# Side-chain swaps in a minibinder against a DUF1871 domain-containing protein

The starting design was a 68-residue, three-helix minibinder, modelled against a DUF1871 domain-containing protein from Burkholderiaceae. It sat on a site made of loops and neighbouring stretches of helix.

Target sequence (possibly one domain of the protein): MKRAFIGLDLEVKKVLLKEWDPIGVGASPEADDEYNSYVQGISRMLREEKTVDELYSYLRWIEVEHIGLDGDELHTRTVAHRLMNLDKATR

Starting design: QQQSAKLSSSATERYYNKALKYYVEYRAKKGKGKSKKAITKQAKKILSKMSPAALKALYKRIKKLLKN

A model of the two together, with the target as the first chain:
Amino acid sequence: MKRAFIGLDLEVKKVLLKEWDPIGVGASPEADDEYNSYVQGISRMLREEKTVDELYSYLRWIEVEHIGLDGDELHTRTVAHRLMNLDKATR
Amino acid sequence: QQQSAKLSSSATERYYNKALKYYVEYRAKKGKGKSKKAITKQAKKILSKMSPAALKALYKRIKKLLKN
Repeated sequence: MKRAFIGLDLEVKKVLLKEWDPIGVGASPEADDEYNSYVQGISRMLREEKTVDELYSYLRWIEVEHIGLDGDELHTRTVAHRLMNLDKATR
Repeated sequence: QQQSAKLSSSATERYYNKALKYYVEYRAKKGKGKSKKAITKQAKKILSKMSPAALKALYKRIKKLLKN
């Protein structure tokens, strides 16, 4: 059974794919779901009102420890702020 | 884990090998204190879980980063 993201989950998926995208898969339709495994955890963090620092740390862990890229600290912090702003529409 | 669960085709193997080569080169050039052996071991663990499309995207991204 295939589940489609809606609401906050859908908006989180869009930000991860279009704005964060540490691997660079955004233009590849075959990899549209590459970051789907992180979406629900991030949505939960937003609903639980985690701080932007906690969200930033999680994104950094994924890109540095899990994927093994250095990432861009400033860019990733910008993404964390973007995610925090999504919550206004679905709370 | 089943052998070659993530590497079921020759295209996947080609992208995996390209991504691995560039990943190790990138980390060795940028990393501090990590040996090439440690970098390679981590890379094999991470890359073996990626889709062929993600492996292709990763090696292209790292190739671009190496040129900067």

The binder's third helix and the loop before it lay across target I23, G24, V25 and L69, reaching the acidic E30 and E34. Its first two helices met the target stretch from E65 to D70. All structures here were computed, and every binding outcome is a prediction from those models, not a measurement.

Each step was made on the best design so far, the incumbent, and compared with it. Target residues are labelled as such; the rest belong to the binder.

## Step 1: I46→V + A54→R

I46, in helix 2, rested against target H66 and I67, and A54, in helix 3, against target E34. The predicted verdict on this pair was reduced binding, so the starting design stayed.

The variant could not be placed reliably on the target. Arginine may have been too bulky despite the acid nearby, or valine too short to reach.

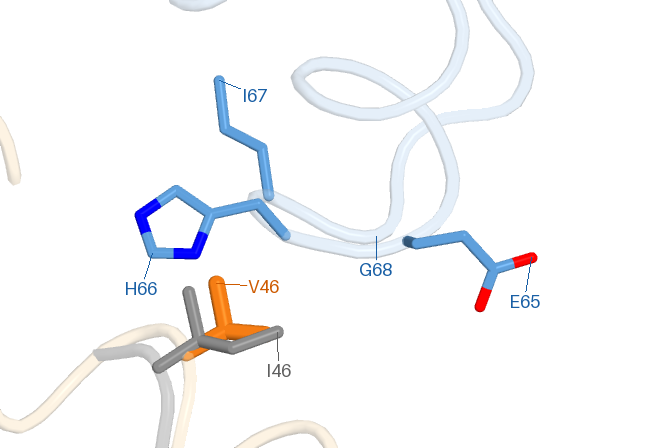
I46→V, overlaid on the earlier pose beside target E65, H66, I67 and G68, with the old side chain gray, the new one orange and target residues blue. The close-ups each come from a single predicted structure, whose polar contacts are dashed; some don't hold up in repeat predictions, and the text doesn't count them.

## Step 2: L58→Y

L58, in helix 3, leaned on target L69. The L58→Y variant was predicted to gain affinity and became the incumbent.

Tyrosine kept that contact, reached target I23 and I67, and hydrogen-bonded to the latter's backbone. A ring spanning hydrophobic residues, with a partner for its hydroxyl, probably outweighed R27's lost packing against target G68.

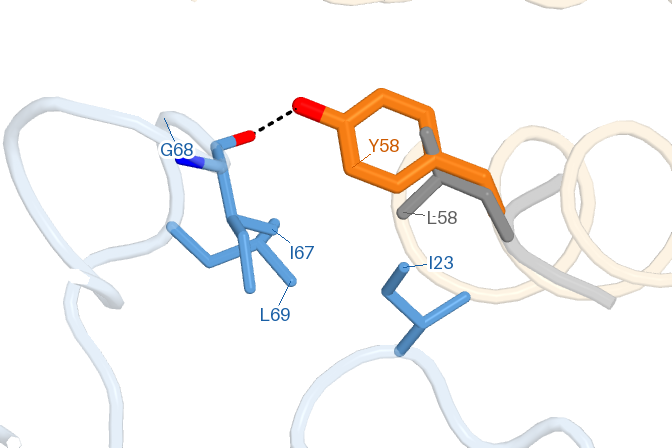
L58→Y with target I23, I67, G68 and L69.

## Step 3: S10→A + A53→I

S10, in helix 1, had no lasting target contact, while A53, in helix 3, grazed target S28, E30 and A31. The call for this pair was that predicted binding went up, and both swaps were carried forward.

A10 stayed off the interface, and I53 only brushed target V25, S28 and E30, so the contacts explain little. Alanine may have steadied its helix, or isoleucine covered a little more surface.

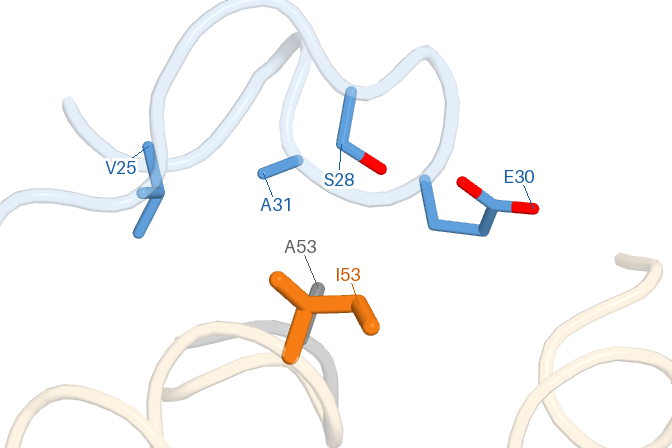
A53→I with target V25, S28, E30 and A31.

## Step 4: Y58→S + R61→Y

Y58 bridged target I23, I67 and L69. One turn along, R61 touched target I23 and L69 and hydrogen-bonded to the former's backbone. The sequence containing both swaps was predicted to bind far more loosely and was discarded.

No dependable pose emerged. Losing the bridging ring is a plausible cause, although the swap at 61 may have contributed.

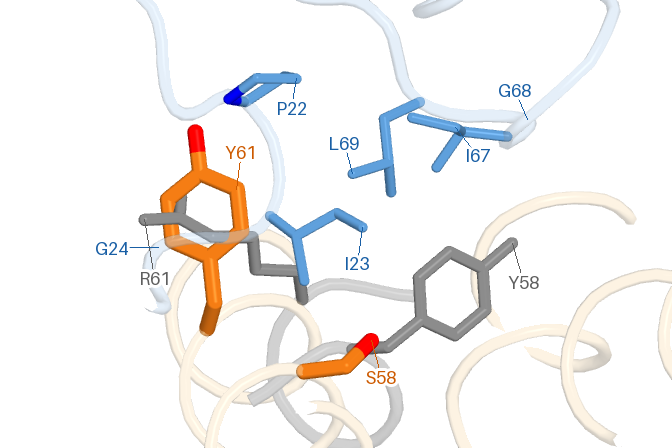
Y58→S and R61→Y with target P22, I23, G24, I67, G68 and L69.

## Step 5: R27→L + I46→R

R27, in helix 1, made a salt bridge with target E65 and a hydrogen bond to the backbone of target V64; I46 lay against target H66. Adding these swaps was expected to make binding weaker, so the incumbent held.

L27 lost touch with the target, while R46 bonded to the backbone of target E65 and met target I67 and G68. The binder shifted, gaining contacts through Y23 and Y26 but losing them at M50, S51 and A54. That exchange, along with the missing salt bridge, may account for the drop.

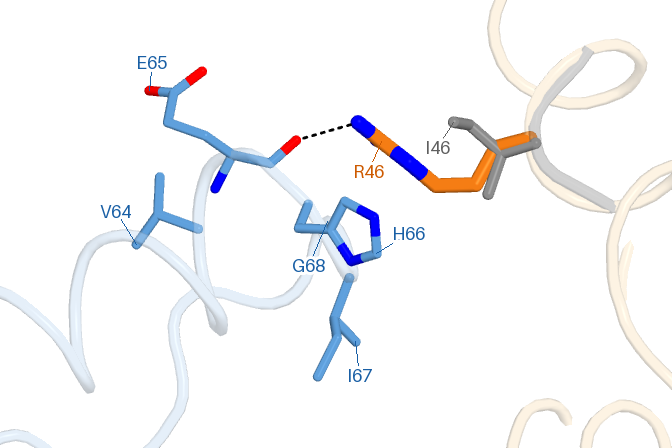
I46→R, with the old binder overlaid on the new pose, beside target V64, E65, H66, I67 and G68.

## Step 6: M50→F

M50, in the loop before helix 3, sat against target I23. The M50→F variant was one to drop, with worse predicted binding.

Phenylalanine reached target I67 as well, and A54 and R61 picked up contacts. However, R27 lost its bond to target V64, and R61 came off target L69. In this background, accommodating the ring may have cost more than it returned.

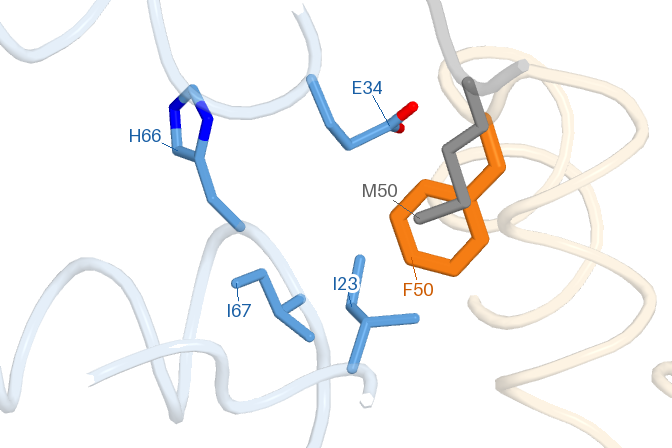
M50→F with target I23, E34, H66 and I67.

## Step 7: K6→Y + L65→I

K6, in a loop near the N-terminus, touched target E30, and L65, in helix 3, covered target L69 and D70. The computed verdict was reduced binding, and neither swap was kept.

Y6 found no stable partner, and I65 only skimmed target L69. Other contacts rearranged, with R27 losing its polar links to target V64 and E65. The β-branched isoleucine may have fitted less well than leucine, but its effect was not isolated.

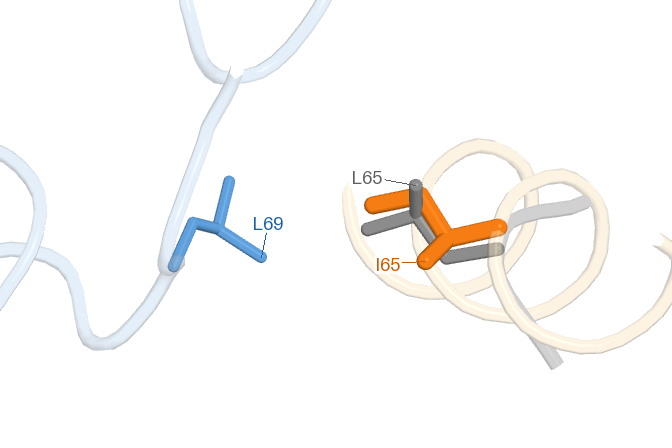
L65→I beside target L69, with the old binder overlaid on the new pose.

## Step 8: A57→I + R61→K

A57, in helix 3, touched target I23, while R61 bonded to that residue's backbone and lay along target I23 and L69. This variant was predicted to gain affinity and took over as incumbent.

I57 extended to target V25, and K61 preserved the backbone bond and the contact with target L69. A54 now met target I23, though Y58 slipped off it. Fuller hydrophobic coverage from isoleucine is a reasonable explanation, but lysine could share the credit.

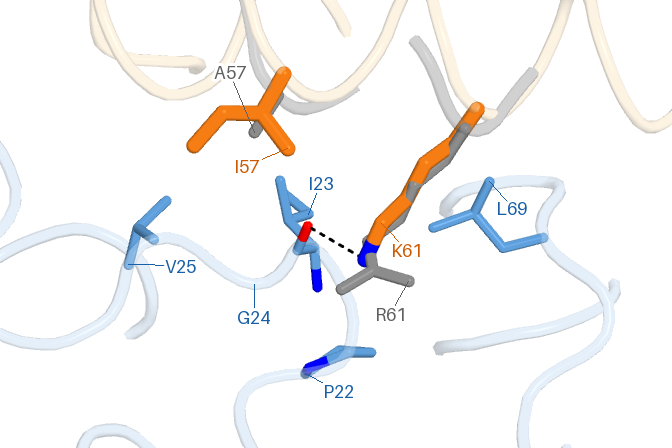
A57→I and R61→K with target P22, I23, G24, V25 and L69.

## Step 9: K30→F + I57→M

K30, in helix 1, just reached target D70, and I57 nestled against target I23 and V25. Here the call was that predicted binding went down, leaving the incumbent in place.

F30 made no persistent contact, and M57 traded target V25 for G24. The hydrogen bonds from Y26 to target D70 and from K61 to target I23 disappeared. Flexible methionine may have seated less well, and removing a positive charge near an acid may also have hurt.

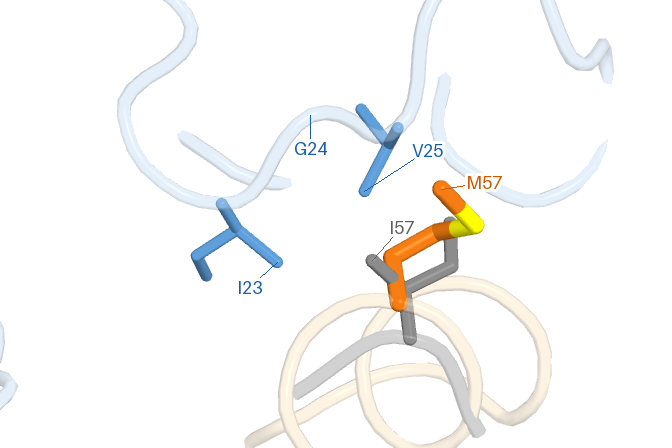
I57→M with target I23, G24 and V25.

## Step 10: L65→F

L65 still lay over target L69 and D70. In the model, the sequence containing L65→F bound far more loosely, and it was set aside.

Phenylalanine touched the same residues, but Y26 lost its hydrogen bond to target D70. The ring may have crowded this corner, though the contacts hardly explain so large a drop.

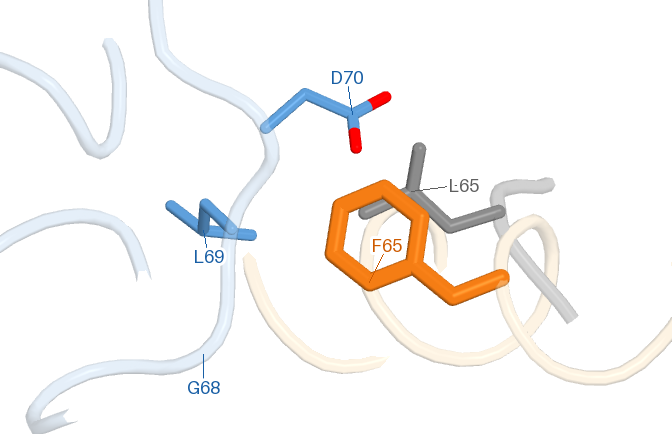
L65→F with target G68, L69 and D70.

## Step 11: L7→M + M50→F

L7, in the N-terminal loop, had no regular partner on the target, and M50 rested on target I23. Adding both swaps was expected to make binding tighter, and they joined the incumbent.

M7 remained off the interface. F50 spanned target I23 and I67 as in step 6, this time without losses elsewhere. The arrival of I57 and K61 may have let the ring settle, or M7 may have helped indirectly; the comparison cannot separate these possibilities.

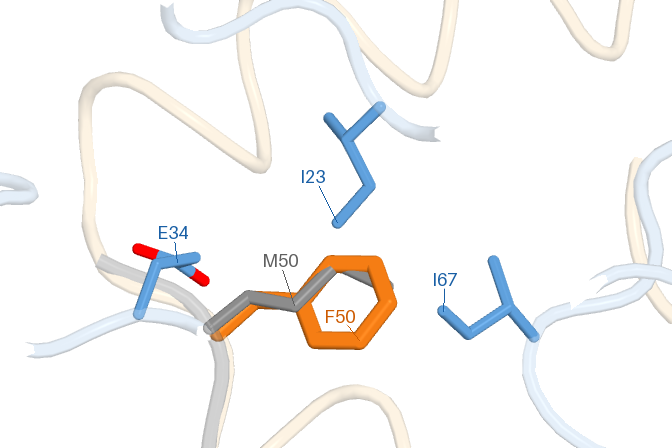
M50→F with target I23, E34 and I67.

## Step 12: I62→L + N68→Q

I62, in helix 3, made glancing contact with target G68 and L69, while the binder's terminal N68 had no consistent contact. This variant was a drop, predicted to bind far worse.

The new side chains behaved much like the old, but A54 and K61 lost packing against target I23, and L65 against target D70. Position 62 may help set how helix 3 lies, although an effect of Q68 cannot be excluded.

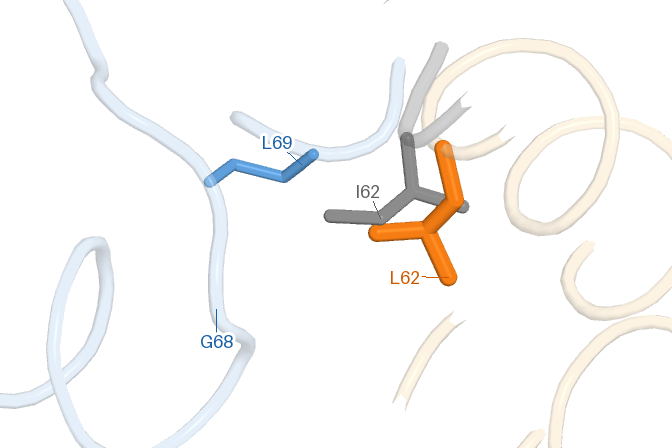
I62→L with target G68 and L69.

## Step 13: K45→R

K45, in helix 2, had no sustained contact with the target. The predicted verdict on K45→R was essentially unchanged binding, so lysine stayed.

Arginine did not engage the target either. Keeping the same charge away from the interface presumably changed little.

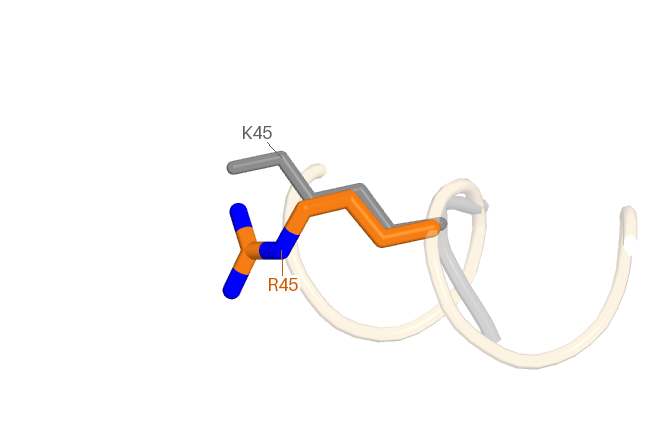
K45→R, with no target residue near enough to draw.

## Step 14: Y26→R + Y58→K

Y26, in helix 1, hydrogen-bonded to target D70, and Y58 sat among target I23, I67 and L69. The variant was predicted to lose a great deal of affinity and was not kept.

Its position on the target was uncertain. Lysine would bring a charge to a hydrophobic patch and remove the ring. The result echoed step 4, but both losses of Y58 came with another swap.

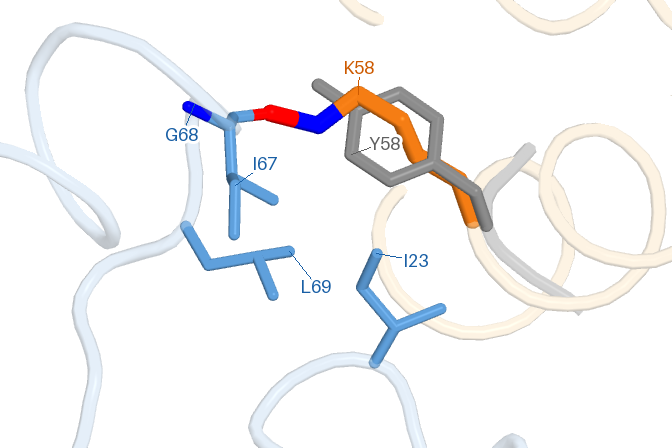
Y58→K with target I23, I67, G68 and L69.

## Step 15: S51→H + I62→T

S51, in the loop before helix 3, hydrogen-bonded to target E34 through both backbone and side chain; I62 skirted target G68 and L69. The call was that predicted binding fell sharply, and the incumbent remained.

H51 kept the backbone bond, met target E30 and A31, and bonded to the former's backbone, but the side-chain bond to target E34 was gone. T62 stayed marginal, Y23 gained target I67, and A54 left target I23. Either losing serine's hydroxyl or putting a smaller, polar residue at 62 could have been responsible.

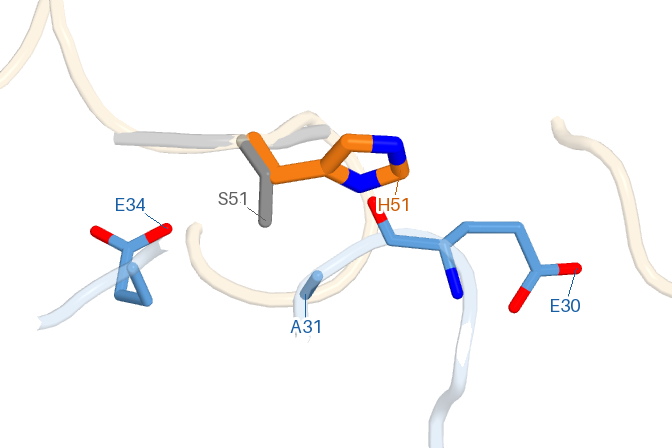
S51→H with target E30, A31 and E34.

## Step 16: F50→L + I57→A

F50 joined target I23 and I67, and I57 covered target I23, G24 and V25. The sequence containing these swaps was computed to bind far more loosely and was rejected.

L50 only grazed target I23 and E34, and A57 reached just target I23. Contacts also shuffled elsewhere, with Y23 and Q42 losing their bonds to the target backbone. Shrinking both side chains probably left the hydrophobic centre underfilled.

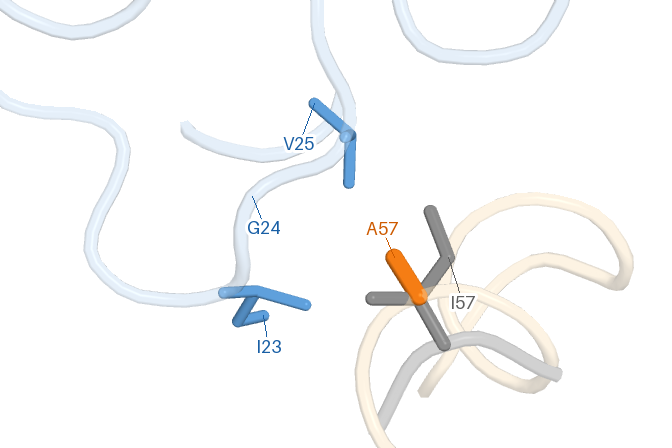
I57→A with target I23, G24 and V25.

## Step 17: Y23→W + Y26→L

In helix 1, Y23 hydrogen-bonded to the backbone of target H66, and Y26 to target D70. Adding this pair was expected to make binding weaker, so both tyrosines stayed.

W23 leaned on target I67 and L26 brushed target G68, neither keeping its predecessor's hydrogen bond. R27 moved its backbone bond from target V64 to E65, and Q42 lost its own. This edge seemed to prefer polar links to extra hydrophobic surface.

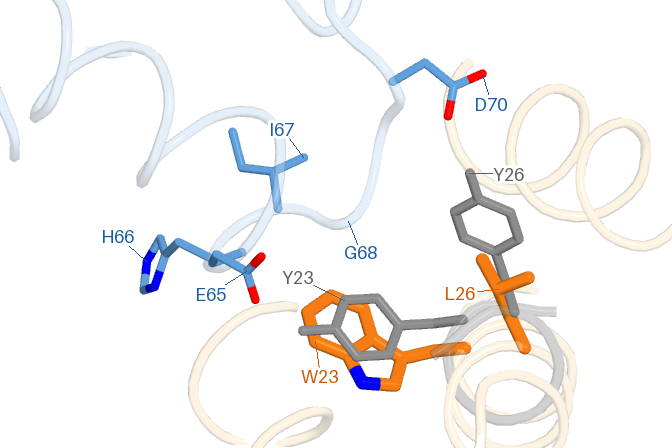
Y23→W and Y26→L with target E65, H66, I67, G68 and D70.

## The final design and what the target wants

The best design came from step 11 and carried L7→M + S10→A + M50→F + A53→I + A57→I + L58→Y + R61→K. It had a confidently modelled interface and far better predicted binding than the start.

Final design: QQQSAKMSSAATERYYNKALKYYVEYRAKKGKGKSKKAITKQAKKILSKFSPIALKIYYKKIKKLLKN

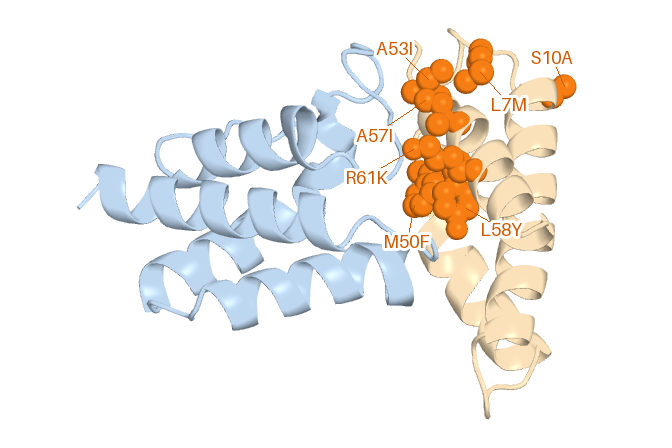
The final complex, with the target pale blue, the binder pale orange and side chains that differ from the start as orange spheres.

The predictions favored a well-filled hydrophobic centre over target I23, V25, I67 and L69. Tyrosine at binder position 58 had the clearest support, combining packing with a hydrogen bond to the target backbone. Isoleucine at 57 was favored together with lysine at 61, which bonded to the backbone of target I23. Phenylalanine at 50 was favored only in the later background.

Around that centre, the favored designs kept polar partners for the target's acids and backbone: S51 for target E34, R27 and Q42 for target E65, Y23 for target H66, and Y26 and K30 for target D70. That evidence came from paired swaps and modelled contacts, and Q42 was never varied.

The predictions argued for keeping leucine at 65, especially over phenylalanine, and more tentatively for isoleucine at 46 and 62 and alanine at 54. They argued against shrinking the central side chains, putting a charge at 58, or trading the rim's hydrogen bonds and salt bridges for hydrophobic residues.